Student: What is the target, and how does the starting design sit on it?
The target sequence is MGTDTKTNTVTIGTAELLGVNVIVGDHARWCGPAPEGEVDVLAQVRAHGEQYRAKAWAQGEDLHVHLSESIRGVAPGQSVVLYDDTRVIGSATISSTDRIKRKRPCPQGRRPFRTSR
The starting design is MIVKSFKEFKKELLKAIKNGKKSADFTIIKGKDEYIEPSVHFHRDKNGNLEEKDGASALVEFFKNGKPTGLYPIFSDRPFKDILKELEKILFQ

Predicted complex (target, then binder):
């Protein structure tokens, strides 16, 4: 019962390593017209940081960014910036973040067929 | 890379372009606890030359007391010379 303090430390470290992989922004701005539908982009939250592969889509003035991997150091109020290759194509003010759990490969279960490609 | 003036910034930026880099990262110290981190990205045609109409974009991040205080995007919607003018104002004025 009292031995779980070490696991708390490990749990905190794991969450920090995993970070967030969903970003929602508001006040989205686009270099040209907002994309219609989902686009593949690179997302960046620090000027000297890494770019991360993501899928993004506009919803009115909101921007949804689903990263292919989790990133850390992201908080509401910061900016997320989108790239097409080396071109800055959009940005938004982060309003929320989330971490969608990474699904381990199911060794024996059949996964439902996805209807969209 | 730390640069201390626009002249030095421009020199190093042009050098990165000449050397075929995809981007260049800089640090400009503004005061004891204040600095700016631009990252400039280059858009090249198939021959490796900057695109005339939209050859660059940038991110500029501001820091005070060791903490980021803002991230300003510069969209790739104008020629490099205009991006450079905006960077001069943001970074050195």
């Amino acid at each position: 019962m009292g031995t779980d303090t070490k696991t708390n430390t490990v749990t905190i470290g794991t969450a920090e390593l995993l970070g967030v992989n969903v970003i929602v922004g508001d006040h989205a701005r686009w270099c040209g017209p907002a994309p219609e539908g989902e686009v593949d982009v690179l997302a960046q939250v620090r000027a000297h940081g890494e770019q991360y592969r993501a899928k993004a889509w506009a919803q009115g003035e909101d921007l949804h960014v689903h990263l292919s991997e989790s990133i850390r150091g992201v908080a509401p109020g910061q900016s997320v910036v989108l790239y097409d290759d080396t071109r800055v194509i959009g940005s938004a003010t982060i309003s929320s973040t989330d971490r969608i759990k990474r699904k381990r490969p199911c060794p024996q279960g059949r996964r439902p067929f996805r209807t969209s490609r | 890379m730390i640069v201390k003036s626009f002249k030095e910034f421009k020199k190093e930026l042009l050098k990165a372009i000449k050397n075929g880099k995809k981007s260049a990262d800089f640090t400009i110290i503004k005061g004891k606890d204040e600095y700016i981190e631009p990252s400039v990205h280059f858009h090249r045609d198939k021959n490796g030359n900057l695109e005339e109409k939209d050859g660059a974009s940038a991110l500029v991040e501001f820091f005070k007391n060791g903490k980021p205080t803002g991230l300003y995007p510069i969209f790739s919607d104008r020629p490099f010379k205009d991006i450079l003018k905006e960077l001069e104002k943001i970074l050195f004025q």

Tutor: The target is an aminomethyltransferase beta-barrel domain-containing protein from Micrococcales, possibly just one domain of it. All structures and outcomes here are computed, not measured. The 93-residue minibinder lays its four strands against the target. Binder F26 and P38 make backbone hydrogen bonds to target H48, while binder L59 rests among target A47, V81, Y83 and V88. Binder E61 and D54 form salt bridges with target R46 and R87, respectively.

Student: What would you expect S39->I, H41->F, L59->H and F75->H together to do to binding?

Tutor: Probably weaken it greatly. No reliable pose emerges. Binder S39 originally touches target A47, and binder H41 meets target Y83 and T86. Binder L59 and F75 cover largely nonpolar surfaces that may suit polar histidine poorly, but the blame cannot be assigned to one replacement.

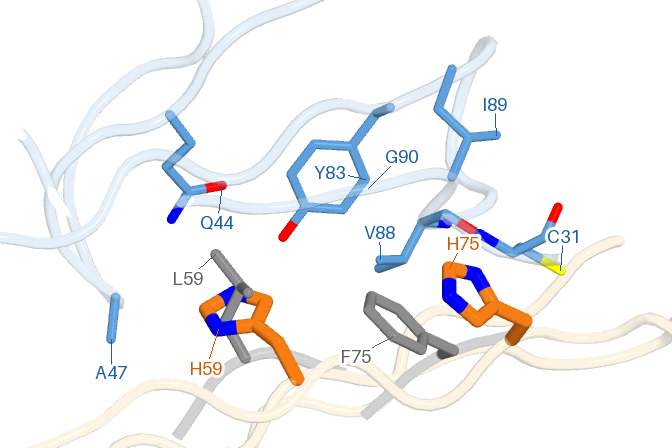
Binder F75->H and L59->H near target C31, A47, Y83 and V88, with old side chains gray, new ones orange and target residues blue. Dashes in these pictures mark polar contacts in a single prediction; only those that persist from model to model count as bonds in the text.

Student: I need something at least as good as the running best. Does H41->Y with D54->E clear that bar?

Tutor: Yes, it is predicted to roughly match it, so the starting design stays. Binder Y41 keeps target Y83 and trades T86 for V88. Binder E54 keeps its backbone hydrogen bond to target R87, but the salt bridge passes to binder E51. Binder P38 loses its bond to target H48. Gains and losses seem to cancel.

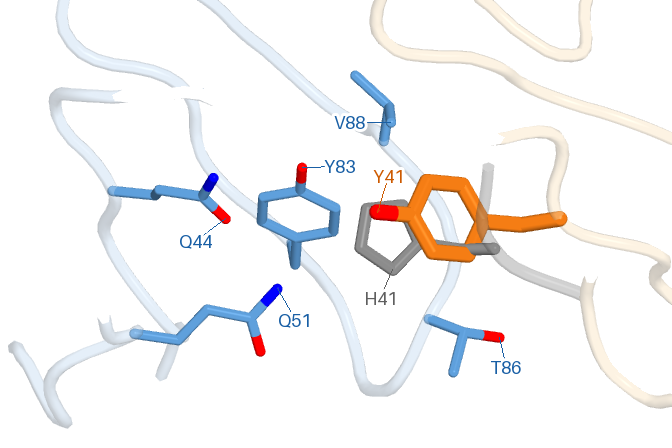
Binder H41->Y beside target Y83, T86 and V88.

Student: Does the P73->A mutant bind more tightly than the running best?

Tutor: No, predicted binding is far weaker, with no dependable placement. Binder P73 rests on target S91, a modest contact for so large an effect. Proline restricts the backbone, so it may hold the loop before strand 4 in shape.

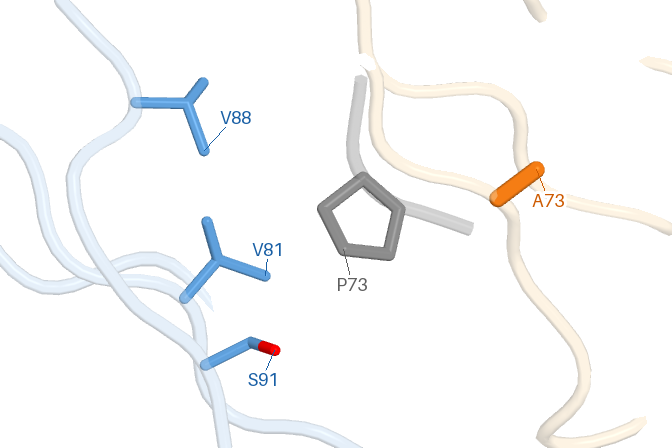
Binder P73->A, overlaid on the earlier pose, near target V81, V88 and S91.

Student: Is A58->S with L59->E an upgrade?

Tutor: No, a large predicted downgrade that leaves the pose uncertain. Binder A58 only grazes target V88, whereas binder L59 nestles against target A47, V81, Y83 and V88. Burying a charge there is the likelier problem, though the replacements are not tested apart.

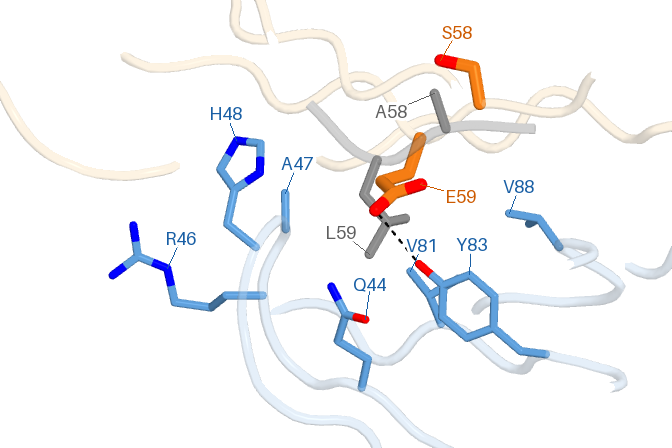
Binder L59->E and A58->S near target A47, V81, Y83 and V88.

Student: What happens to binding with F75->H and S76->K?

Tutor: It likely drops sharply, and no convincing complex forms. Binder F75 normally spreads over target R29, W30, C31 and V88 through G90, where histidine offers less hydrophobic surface. Binder S76 lies against target R87, which could repel a lysine.

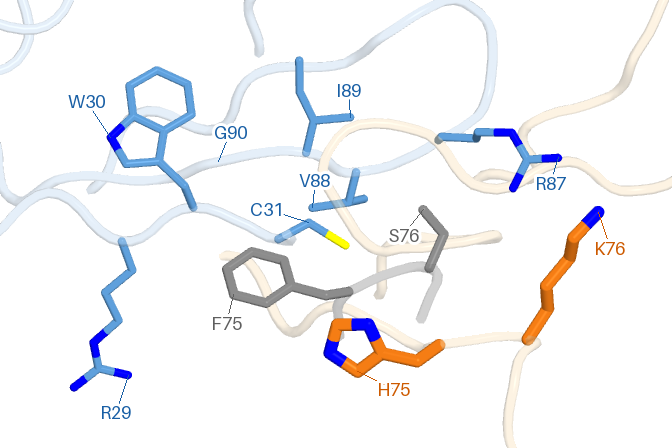
Binder F75->H and S76->K, overlaid on the earlier pose, near target W30, C31, R87 and V88.

Student: What should I expect from P38->I?

Tutor: Probably stronger binding, and this mutant becomes the running best. Binder I38 keeps the backbone hydrogen bond to target H48, and binder L71 gains contact with target R46. Isoleucine favors strands far more than proline does, so the benefit may come from a better-formed strand 2.

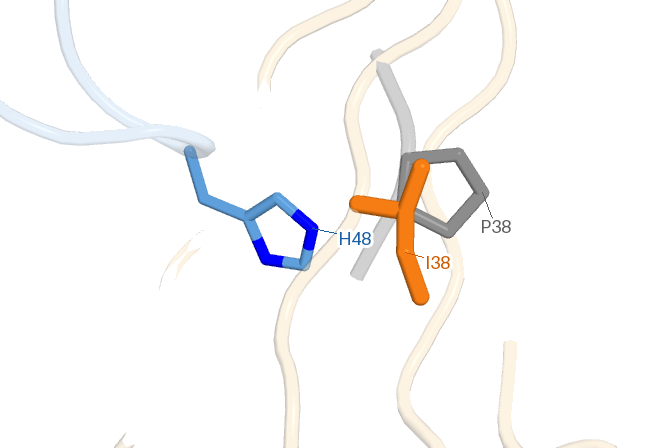
Binder P38->I beside target H48.

Student: Does D25->T with L71->Q at least equal the running best?

Tutor: No, it is predicted to fall short. Binder T25 still touches target H48. Binder L71 lies across target V45, R46, A47, S79 and V81, whereas glutamine bonds to the backbones of V45 and S79 and packs only against S79. Those bonds may not repay the lost nonpolar contact.

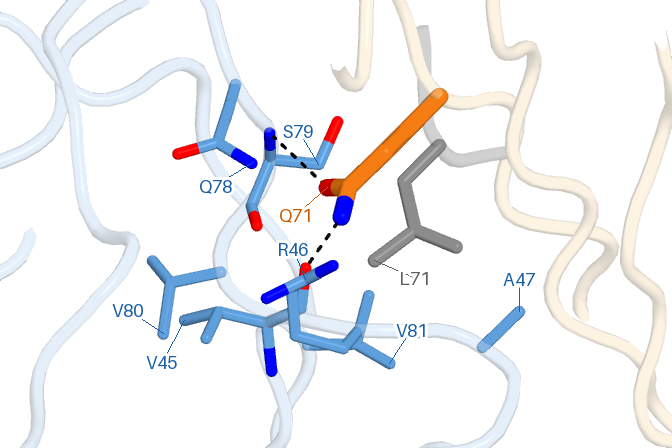
Binder L71->Q among target V45, R46, A47, S79 and V81.

Student: Do P68->K and F75->H give tighter binding?

Tutor: No, the prediction is much weaker binding, without a settled pose. Binder P68 only brushes target R46, while binder F75 covers the patch around target W30 and C31. Every mutant with histidine at 75 has fared badly, which casts suspicion on it, but each has other replacements too.

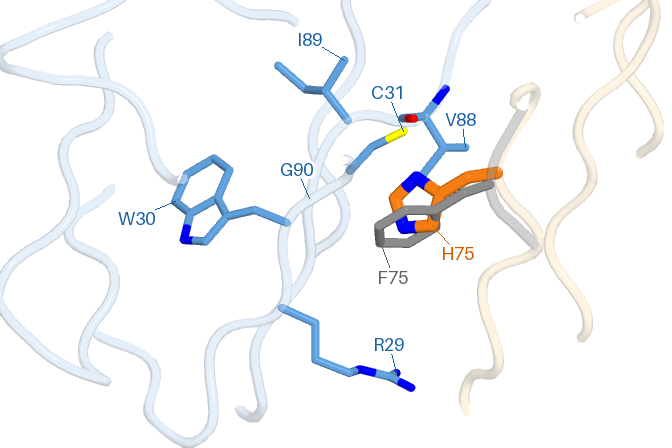
Binder F75->H, overlaid on the earlier pose, near target R29, W30, C31 and V88.

Student: Would H41->Y with F75->W be an upgrade?

Tutor: No, a predicted downgrade. Binder Y41 adds hydrogen bonds to target Q44 and Y83, but binder L59 loses its contact with Y83. Binder W75 stays on the same patch, exchanging target W30 for I89. The larger rings may fit less comfortably, though the contacts do not single out a cause.

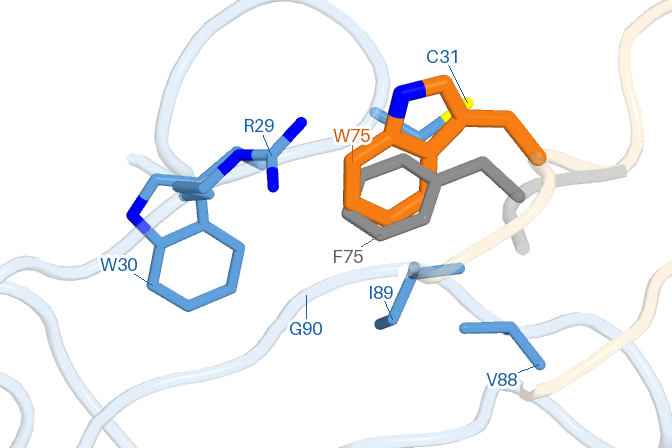
Binder F75->W near target R29, W30, C31, V88 and I89.

Student: How does binding respond to E37->D, H43->N, Y72->N and D77->N?

Tutor: It likely goes up, and all four are carried into the running best alongside I38. The pose shifts. Binder D37 still touches target H48, and binder N43 keeps the hydrogen bond to target T86 while adding one to the backbone of R87. Binder positions 72 and 77, previously without steady contacts, now engage: N72 skims target G77 through S79, and N77 bonds to the backbone of target V88. Asparagine's short amide suits exposed backbone groups, but the credit belongs to the set.

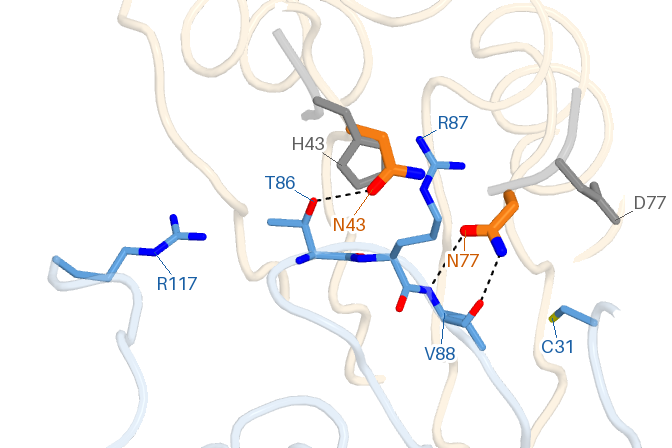
Binder H43->N and D77->N near target T86, R87 and V88.

Student: What would D37->E and P68->N do to the strength of binding?

Tutor: Probably weaken it a great deal. Binder D37 touches target H48 and binder P68 grazes target Q78, but neither successor holds a steady contact. Glutamate at 37 reaches H48 in earlier designs, so any problem with it presumably depends on context. Losing proline may also loosen the loop.

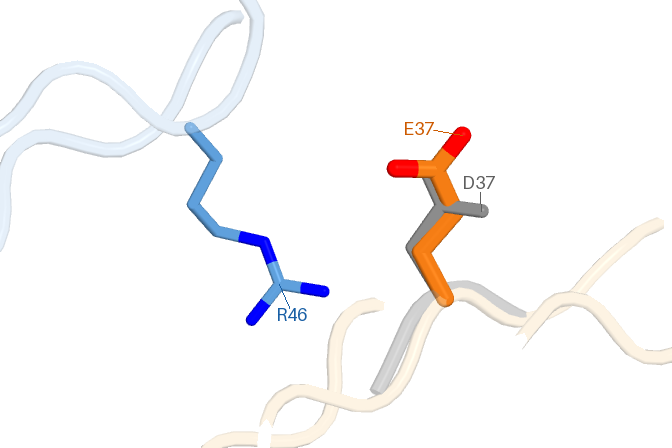
Binder D37->E near target R46, with the old binder overlaid on the new pose.

Student: Is the S39->N mutant at least as good as the running best?

Tutor: No, it is expected to bind less well. Binder S39 hydrogen-bonds to the backbone of target A47, while asparagine bonds to target Q44 instead. Binder K22 also loses its salt bridge with target D85. The small hydroxyl seems better sized for reaching the target's backbone here.

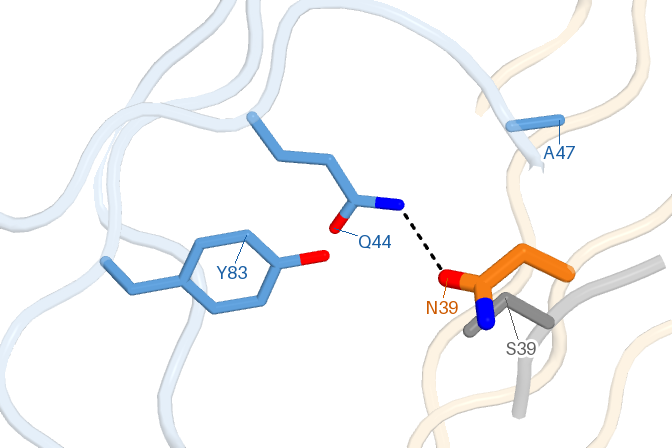
Binder S39->N beside target Q44, A47 and Y83.

Student: Is binding any tighter with T27->N and S76->W?

Tutor: No, it is modelled as far weaker. Binder N27 makes fuller contact with target H48 than threonine does. Binder S76 touches target V88, and tryptophan extends from there over target R29, W30, C31, G90 and S91. These added contacts do not explain the decline, though accommodating so large a ring might strain the fit.

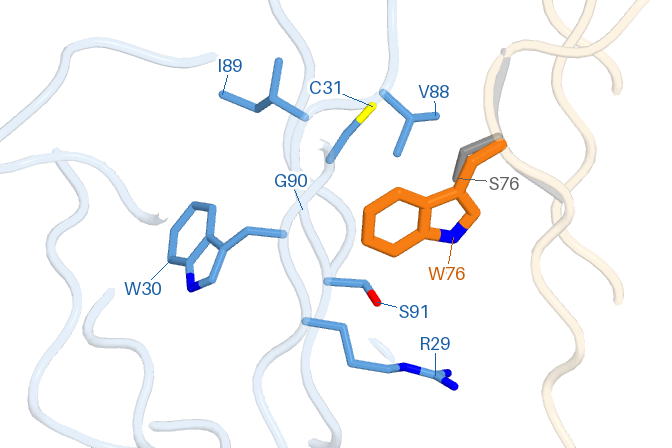
Binder S76->W near target W30, C31, V88 and S91, with the old binder overlaid on the new pose.

Student: Do D37->E, F42->G, L59->F and F63->R amount to an upgrade?

Tutor: No, a severe predicted downgrade, with no trustworthy pose. Binder D37 contacts target H48, while binder F63 has no steady partner. Binder F42 bonds through its backbone to target T86, and glycine could destabilize that strand. Phenylalanine at binder 59 may crowd target A47 and V81. Any of the replacements could contribute.

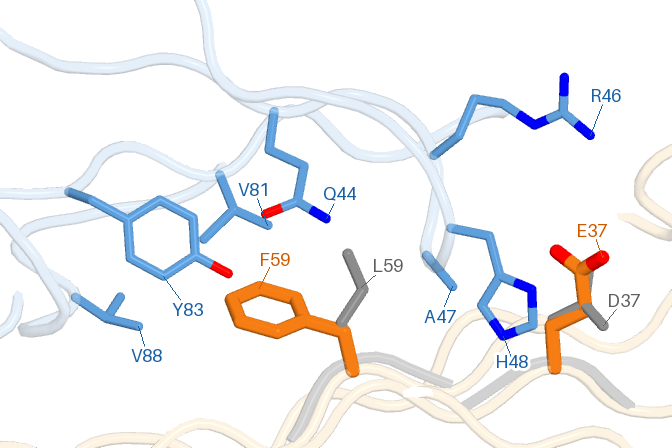
Binder L59->F and D37->E, overlaid on the earlier pose, near target A47, H48 and V81.

Student: What happens to binding with L59->V and F63->Y?

Tutor: It likely rises substantially, and both join the running best. Binder V59 keeps target A47 and V81 but releases Q44, which now hydrogen-bonds to binder S39 and H41. The shorter side chain may make room for those bonds. Binder Y63 gains a hydrogen bond to target Q78, plausibly through the hydroxyl that phenylalanine lacks. Neither replacement is tested alone.

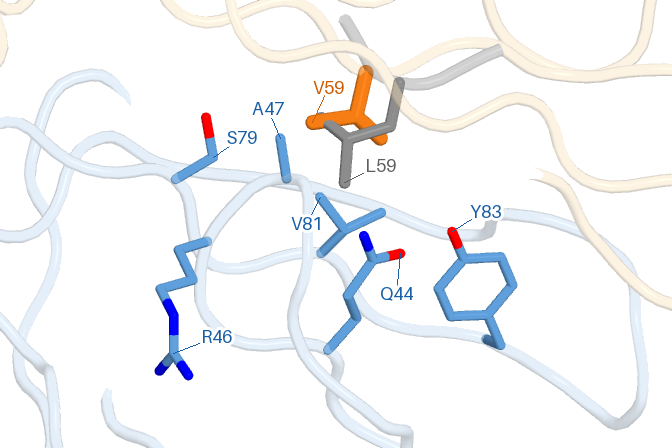
Binder L59->V near target Q44, A47 and V81.

Student: What effect would you expect from E61->R?

Tutor: Probably much weaker binding. Binder E61 lies against target R46 and hydrogen-bonds to S79 and the backbone of A47. With arginine the pose shifts: it bonds to target H27, S91 and T93, and binder D25, F26 and D37 lose target H48. A positive charge beside target R46, unable to accept glutamate's hydrogen bonds, plausibly dislodges the binder.

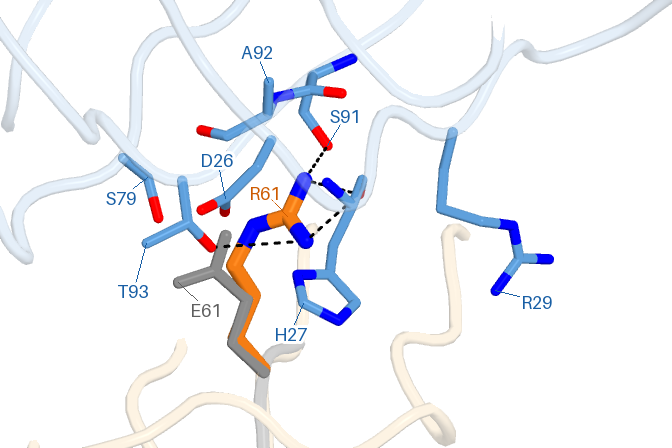
Binder E61->R with target H27, S79, S91 and T93, the old binder overlaid on the new pose.

Student: Does the mutant with H41->R, D54->E, E61->F and P68->Y hold its own against the running best?

Tutor: No, it is predicted to fall far short. Binder F61 touches target V45 through A47 but cannot make glutamate's hydrogen bonds, and binder R41 loses the bond to target Q44. Binder E54 keeps the salt bridge with target R87, and binder Y68 adds a backbone bond to target Q78. However, binder F26 and I38 lose their bonds to target H48. The loss of polar anchors seems to outweigh the new packing.

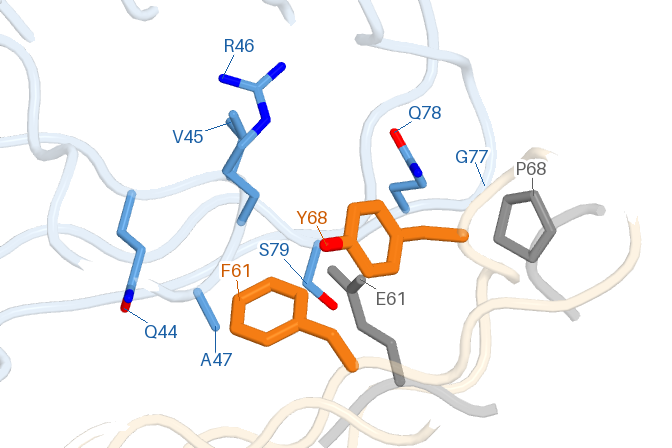
Binder E61->F and P68->Y near target R46, A47, Q78 and S79.

Student: Does the I38->T mutant bind more tightly?

Tutor: No, predicted binding is essentially unchanged, so I38 stays. Binder T38 keeps the backbone hydrogen bond to target H48. Both residues are beta-branched and favor strands, which suggests that backbone shape matters more here than side-chain polarity.

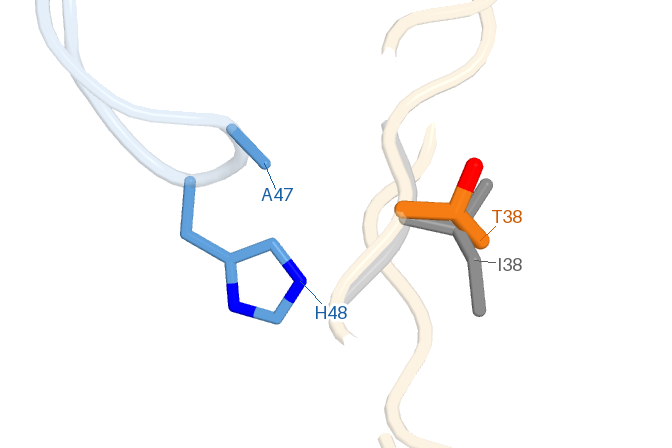
Binder I38->T beside target A47 and H48.

Student: Which design comes out best overall?

Tutor: The one carrying E37->D, P38->I, H43->N, L59->V, F63->Y, Y72->N and D77->N. It is predicted to bind far better than the start, with a confidently modelled interface.
Its sequence is MIVKSFKEFKKELLKAIKNGKKSADFTIIKGKDEYIDISVHFNRDKNGNLEEKDGASAVVEFYKNGKPTGLNPIFSNRPFKDILKELEKILFQ

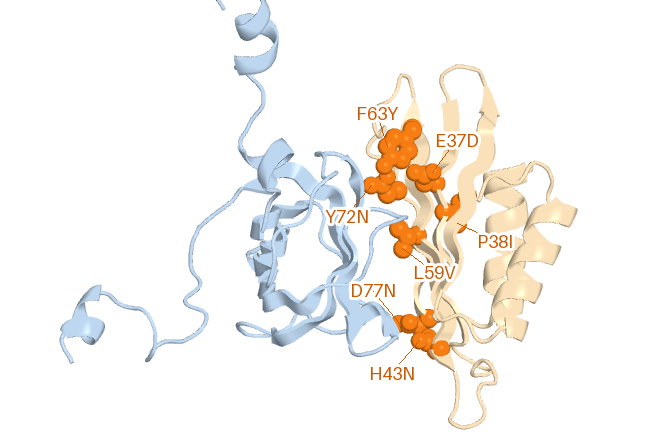
The final complex, with the target pale blue, the binder pale orange and side chains that differ from the start as orange spheres.

Student: So what does this target want from a binder?

Tutor: The predictions favor hydrogen bonds arranged around a compact nonpolar contact. Target H48 takes backbone bonds from binder 26 and 38, with a strand-friendly isoleucine or threonine at 38. Target A47 and V81 suit a small hydrophobic residue such as valine at binder 59. Beside it, binder S39 and H41 bond to target Q44, and binder E61 grips target A47 and S79 next to R46. Binder Y63 and N72 serve the target's G77 to S79 stretch, while binder N43, D54 and N77 hold target T86 through V88.

The predictions disfavor arginine at binder 61, asparagine at 39 and alanine in place of P73. Less certainly, since these come with other replacements, they argue against polar or bulky residues at binder 59, phenylalanine at 61, histidine at 75, and lysine or tryptophan at 76.